Designing a minibinder against the ferric uptake regulation protein

The target is the ferric uptake regulation protein from Bacillota, possibly one domain of it.

Target sequence: MEAALDKFHKYLKEKGLKLTSERKVILKKVFSIHDHFDAEDLLFMLKKEGKEVSRASVYRTLNLLVDSNMVEKVDFGEGKAYYEHVFGHYHHDHLVCLDCGTVVQFEDPVIEKRQEEICKEHDFRLDYHTLNIFGRCRECRKEDNEDASTS

Starting binder: GEDELKKERLEIFEALVESKGKIYSDPNAPPMSKVMALRTLAAAYLYAKLKGDKKMLKQAEDAIEKYMNPEDKKKLFKRVRKLKREVDKELQ

Backbone model:
Amino acid sequence: MEAALDKFHKYLKEKGLKLTSERKVILKKVFSIHDHFDAEDLLFMLKKEGKEVSRASVYRTLNLLVDSNMVEKVDFGEGKAYYEHVFGHYHHDHLVCLDCGTVVQFEDPVIEKRQEEICKEHDFRLDYHTLNIFGRCRECRKEDNEDASTS
Amino acid sequence: GEDELKKERLEIFEALVESKGKIYSDPNAPPMSKVMALRTLAAAYLYAKLKGDKKMLKQAEDAIEKYMNPEDKKKLFKRVRKLKREVDKELQ
Repeated sequence: MEAALDKFHKYLKEKGLKLTSERKVILKKVFSIHDHFDAEDLLFMLKKEGKEVSRASVYRTLNLLVDSNMVEKVDFGEGKAYYEHVFGHYHHDHLVCLDCGTVVQFEDPVIEKRQEEICKEHDFRLDYHTLNIFGRCRECRKEDNEDASTS
Repeated sequence: GEDELKKERLEIFEALVESKGKIYSDPNAPPMSKVMALRTLAAAYLYAKLKGDKKMLKQAEDAIEKYMNPEDKKKLFKRVRKLKREVDKELQ
């Protein structure tokens, strides 16, 4: 947390901006979240903790965190922005349970290399990618078997 | 004051569950958007339940009833149970 505060403070200073109490509160909350969130999720989390932050402040601070490379903005396919802090996180690939919403993040060097090869074969510059694999987790498949056995 | 903060939190909560219910019920929403909406609805429901906030719980229940058919509710409560187990483990 101290390192994140120092990095953000330095970034803000370079831009002629101040580390306000609202920006500090928002930064601390963002770095406590170990999952994806959108701006509305973040606003509610802050409000339920009694934090006095405006909606505008949340959006402005998220944009600053993205511009400083402290938060990654993720688009899951419809232009709705989700966010995740990037200290040690490079996970663009997900297993997603359609039943219970479990999300497993992964990174596989073989998949990454094959994507680069495909782009080269088509003379395509790879800027970024996302990969979502949708299915059903073991727990949800197990519950379906239990439901069928009770009749 | 504190009454104003409580009212603001209820308004934000209601808007949140309404918005996520609408996304989840939208047949044109991408699968990941629906999954994220389900996760938020489940977390909001569990929060209201554990806090004992009758107004928030009613807001969550109203949104669930408005936007989710019986199969959807089954998925929602699978997620709620998973979240509850995680909360219980952290308290031990």

All structures and binding effects described here are computed, and none has been measured.

Step 1. The binder's replacements are L to N at position 38 and R to K at position 39. Predicted outcome: loss of affinity. L38 rests on the target's C100, while R39 forms a salt bridge with D35, hydrogen-bonds to the G101 backbone and lies against V103. The variant cannot be placed confidently, so its contacts are unknown, but lysine would probably struggle to do all that arginine does here.

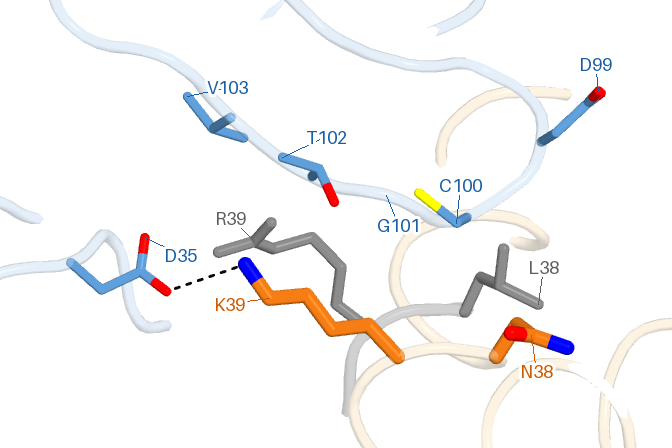
Positions 38 (L to N) and 39 (R to K) near the target's D35, C100, G101 and V103, with old side chains gray, new ones orange and target residues blue. Throughout, dashed lines are the polar contacts of just the one model drawn; the description keeps to bonds found in a majority of the models.

Step 2. With K to E at position 20 and R to Y at position 85, the binder is expected to bind less tightly. K20 pairs with the target's D38 and D41, and R85 with its E139. No reliable complex emerges, but both positive charges are gone, and a glutamate facing two aspartates would plausibly be repelled.

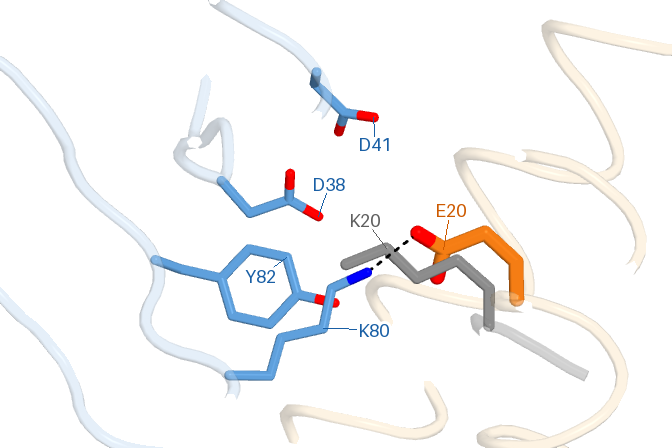
K to E at position 20, near the target's D38, D41 and K80.

Step 3. The variant with L to K at position 5 and A to E at position 15 is predicted to enhance affinity. In the first helix, L5 only grazes the target's E52 and A15 has no steady partner. Now K5 forms a salt bridge with E52 and E15 with R55, and the binder's K20 also reaches E40. Matching these charges probably helps, though their shares cannot be separated. Both replacements are kept.

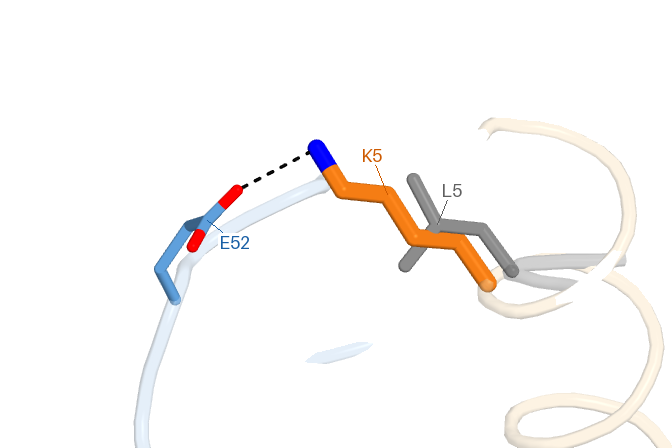
L to K at position 5, beside the target's E52.

Step 4. Here we have M to F at position 36 and R to Y at position 85. The prediction is a loss of affinity. M36 fits against the target's H36, F76 and Y82, where a rigid ring may settle less easily, and tyrosine cannot reproduce R85's salt bridge to E139. The variant's placement is too uncertain to test either explanation.

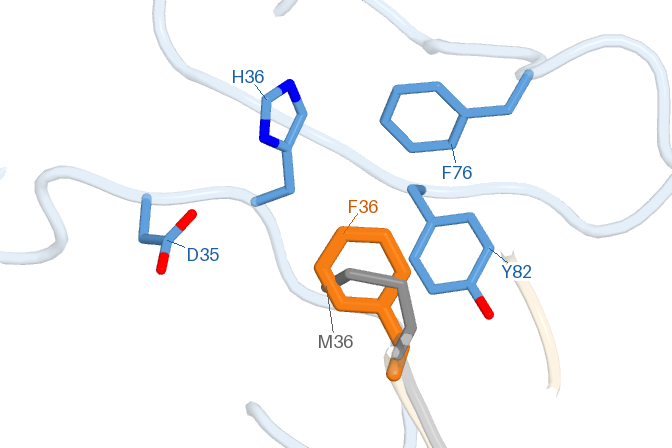
M to F at position 36, among the target's H36, F76 and Y82.

Step 5. Given Y to M at position 24 and T to S at position 40, the binder is expected to bind more tightly. Neither residue at 24 holds a steady contact, and S40 keeps threonine's hydrogen bond to the target's D41. Elsewhere the binder's K75 gains packing on L98 while V35 and K82 lose some, so the contacts offer no clear explanation. Both replacements carry forward.

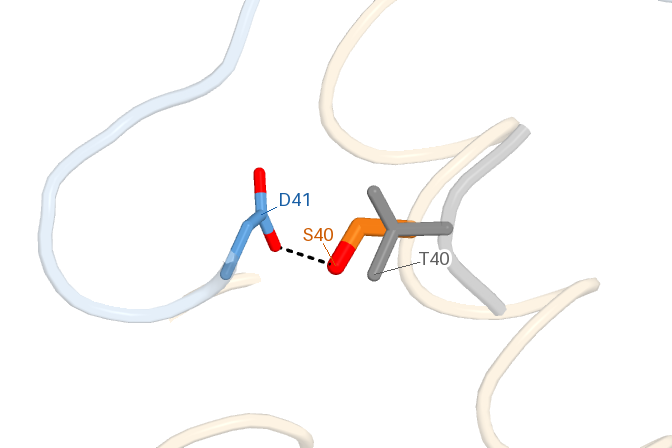
T to S at position 40, beside the target's D41.

Step 6. The variant with L to Y at position 38 and S to I at position 40 is predicted to lower affinity sharply. Y38 makes more contact than leucine, lying on the target's C100 and G101 and hydrogen-bonding to the L98 and G101 backbone. But I40 merely presses against D41, which loses both the serine's hydrogen bond and its salt bridge with the binder's K20. Stripping that carboxylate of polar partners may be costly.

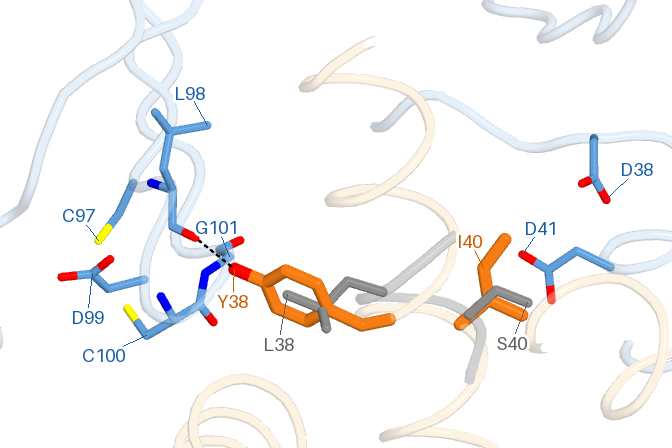
Positions 38 (L to Y) and 40 (S to I), near the target's D41, L98, C100 and G101.

Step 7. The replacements are I to Y at position 12 and K to N at position 78. Predicted outcome: a large loss of affinity. I12 nestles against the target's L43, F44 and K47, whereas Y12 loses F44. In the fourth helix, neutral N78 gives up lysine's salt bridges to the target's D99 and E143. The binder's S19 and K20 also release E40, so the damage may be spread across the interface.

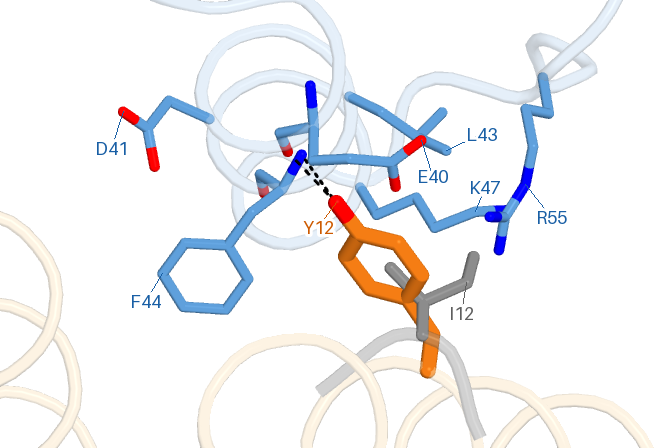
I to Y at position 12, near the target's L43, F44 and K47.

Step 8. With F to M at position 13 and K to L at position 20, binding is expected to be much weaker. M13 still meets the target's F44, though the binder's M56 no longer does. L20 finds no steady partner where lysine bridged D38, E40 and D41. As in step 2, this acidic cluster seems to need a positive charge.

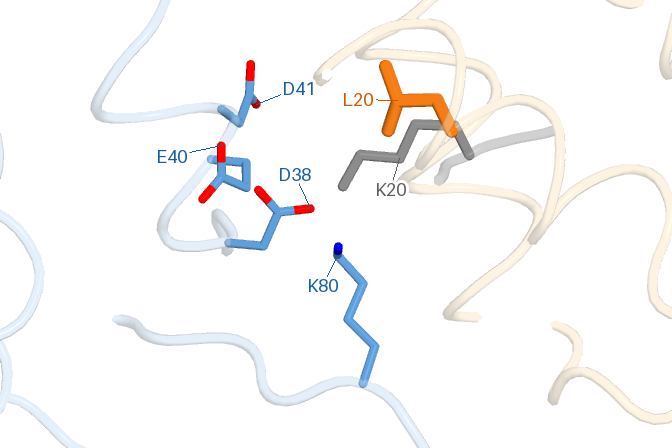
K to L at position 20, facing the target's D38, E40 and D41.

Step 9. The variant with F to W at position 13 and K to L at position 75 is predicted to lower affinity substantially. W13 keeps the contact with the target's F44, but the binder's L16 comes off E40. L75 retains only D99 of lysine's two partners, L98 and D99. These modest changes do not readily explain so large a drop.

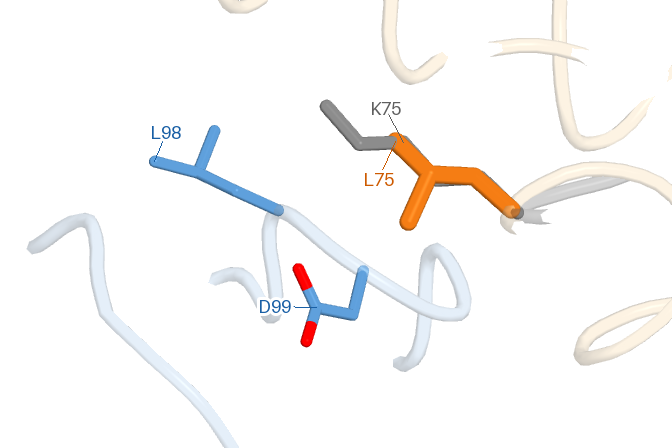
K to L at position 75, beside the target's L98 and D99.

Step 10. This step makes E to L at position 8 and S to L at position 40. A large loss of affinity is predicted. Leucine can supply neither E8's salt bridge to the target's K47 nor S40's hydrogen bond to D41. The model cannot position this variant reliably, but the result fits step 6 in suggesting that D41 dislikes a greasy neighbour.

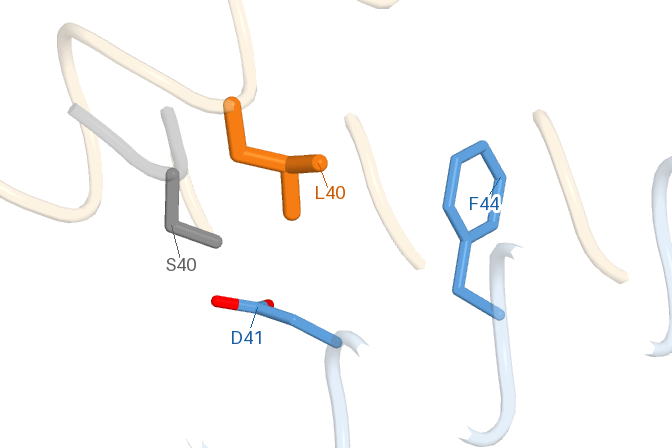
S to L at position 40, near the target's D41 and F44.

Step 11. With L to Q at position 16 and K to N at position 20, the binder is expected to bind far less tightly. Q16 hydrogen-bonds to the target's D41 but gives up leucine's packing on E40 and F44. N20 trades three salt bridges for a hydrogen bond to the target's K80. Neutral hydrogen bonds appear to be poor compensation, even with the repulsion between the lysines relieved.

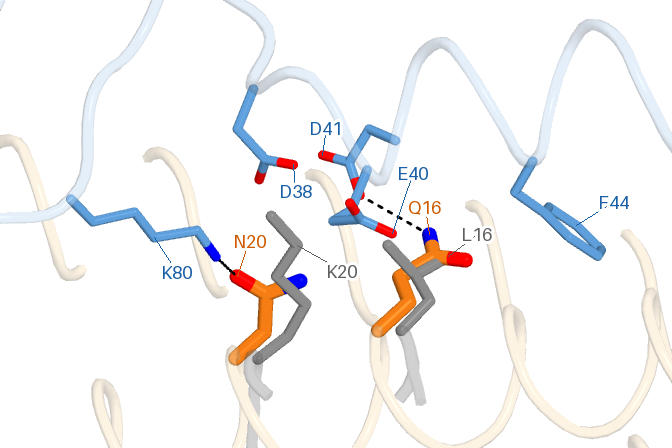
Positions 16 (L to Q) and 20 (K to N), near the target's D38, E40, D41, F44 and K80.

Step 12. The variant with E to K at position 15 and L to F at position 38 is predicted to lower affinity greatly. K15 puts a like charge beside the target's R55 in place of a salt bridge, and the binder's S19 and K20 lose E40. F38 covers the target's C100 and G101 better than leucine, so the charge reversal is the likelier cause, although a ring at 38 also accompanies the loss in step 6.

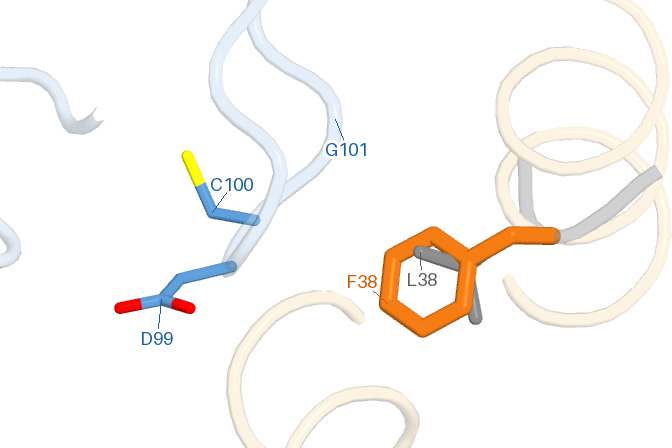
L to F at position 38, against the target's C100 and G101.

Step 13. The replacements are I to E at position 23 and K to H at position 75. Predicted outcome: loss of affinity. I23 leans on the target's K80, while E23 only brushes K80 and Y82 and forms no salt bridge. H75, like L75 earlier, keeps the target's D99 but loses L98, suggesting that lysine's length is useful.

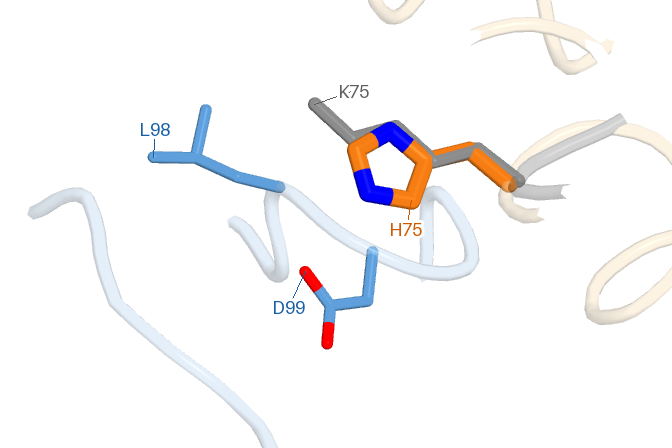
K to H at position 75, beside the target's L98 and D99.

Step 14. With S to N at position 33 and K to E at position 51, the binder is expected to bind more tightly. In the second helix, S33 hydrogen-bonds to the target's E78; N33 instead bonds to the G77 backbone and packs against Y82. Position 51 has no steady contact either way, so asparagine is the more visible explanation, though it is not isolated. Both join the best design so far.

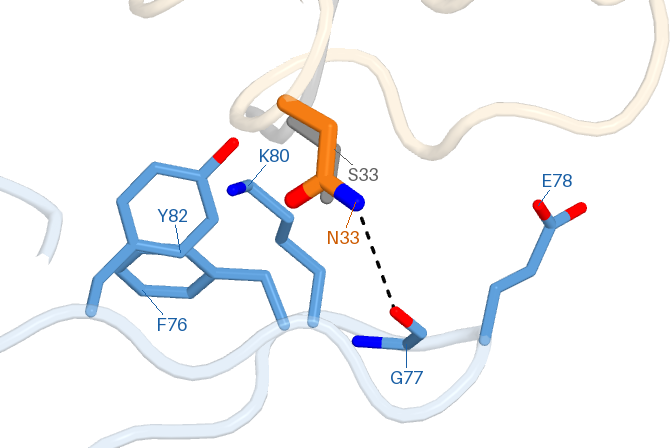
S to N at position 33, near the target's G77, E78 and Y82.

Step 15. The variant with I to V at position 12 and P to G at position 30 is predicted to roughly preserve affinity. V12 keeps the target's L43, F44 and K47. In the binder's loop, G30 loses most of proline's packing on F76, G77 and E78, and N33 loses its contacts. A new hydrogen bond from the binder's M32 backbone to E78 may compensate. Neither replacement is kept.

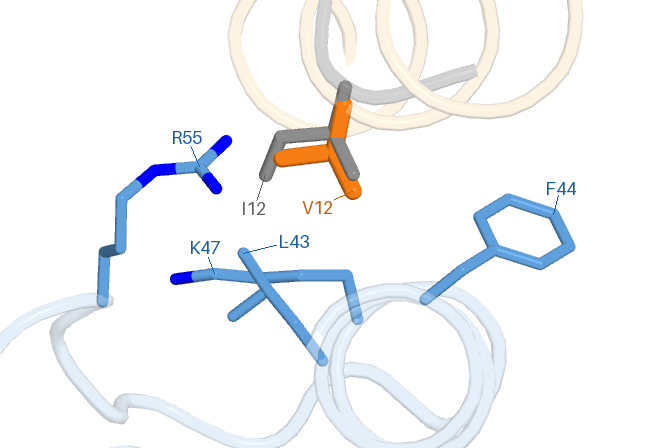
I to V at position 12, against the target's L43, F44 and K47.

Step 16. Here we have E to D at position 8 and I to V at position 12. The prediction is a loss of affinity. D8 keeps the salt bridge to the target's K47 and V12 keeps its packing, while the binder's I23 leaves K80. Since valine is tolerated in step 15, the shorter acid may be responsible, but the contacts hardly show why.

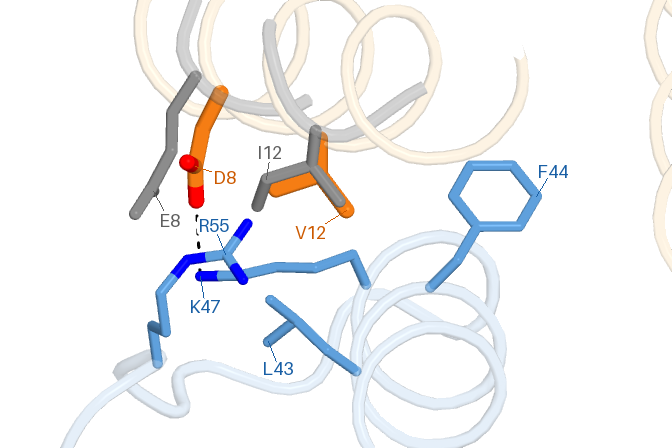
Positions 8 (E to D) and 12 (I to V), near the target's L43, F44 and K47.

Step 17. With F to L at position 13 and A to S at position 29, binding is expected to weaken. S29 loses only a glancing contact with the target's E78. L13 still touches F44, but the binder's M56 slips off it, as in step 8. With methionine, tryptophan and leucine all in weaker variants, phenylalanine may simply fit best.

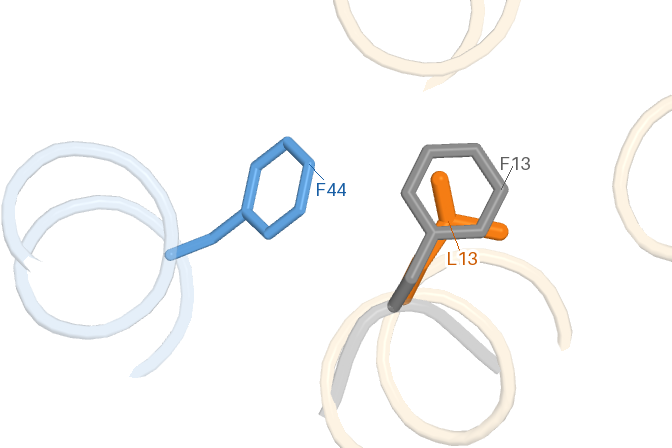
F to L at position 13, against the target's F44.

Step 18. The variant with G to S at position 1 and P to G at position 30 is predicted to leave affinity about unchanged. Position 1 stays clear of the target. G30 again gives up packing on the target's F76 to E78 loop, while the binder's M32 and N33 form new hydrogen bonds to E78, apparently an even trade. Neither replacement is kept.

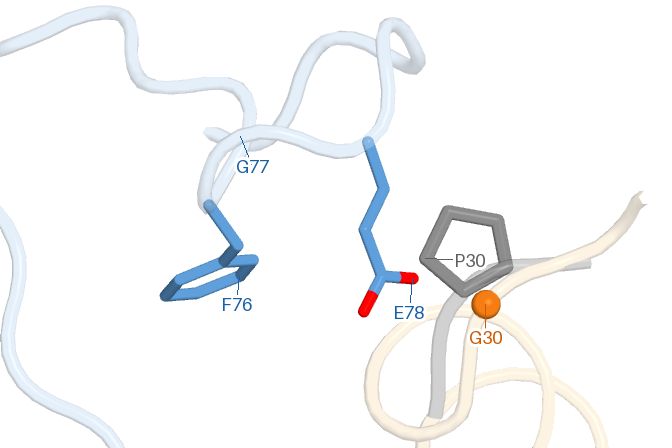
P to G at position 30, beside the target's F76, G77 and E78.

The best design overall is that of step 14, carrying K5, E15, M24, N33, S40 and E51. Its interface is confidently modelled, and it is predicted to bind far better than the start.

Final binder: GEDEKKKERLEIFEELVESKGKIMSDPNAPPMNKVMALRSLAAAYLYAKLEGDKKMLKQAEDAIEKYMNPEDKKKLFKRVRKLKREVDKELQ

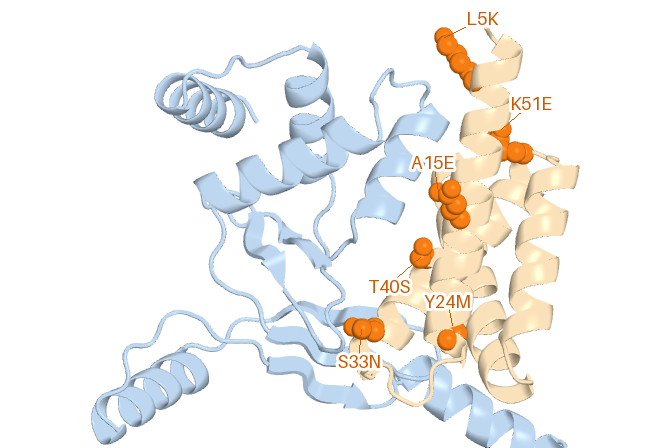
The final complex, with the target pale blue, the binder pale orange and side chains that differ from the start as orange spheres.

Because replacements come in pairs, preferences at single positions remain inferences. The predictions favor a first helix that complements the target's charges: K5 for E52, E8 for K47, E15 for R55 and especially K20 for D38, E40 and D41. They also favor hydrophobic cover for the target's F44, from isoleucine or valine at 12, F13 and L16, supported by Y47 and M56.

In the second helix, they favor N33 and flexible M36 against the target's Y82, leucine at 38, R39 reaching D35 and G101, and a small hydroxyl at 40 for D41. The binder's P31, M32 and V35 cover the target's V96 and F134 patch but are untested. The fourth helix does best keeping K75, K78 and R85 toward the target's D99, E143 and E139, while loop position 30 accepts proline or glycine. The changes to avoid, by these predictions, are removing or reversing paired charges, putting a larger hydrophobe at 40, and adding rings at 12, 36 or 38.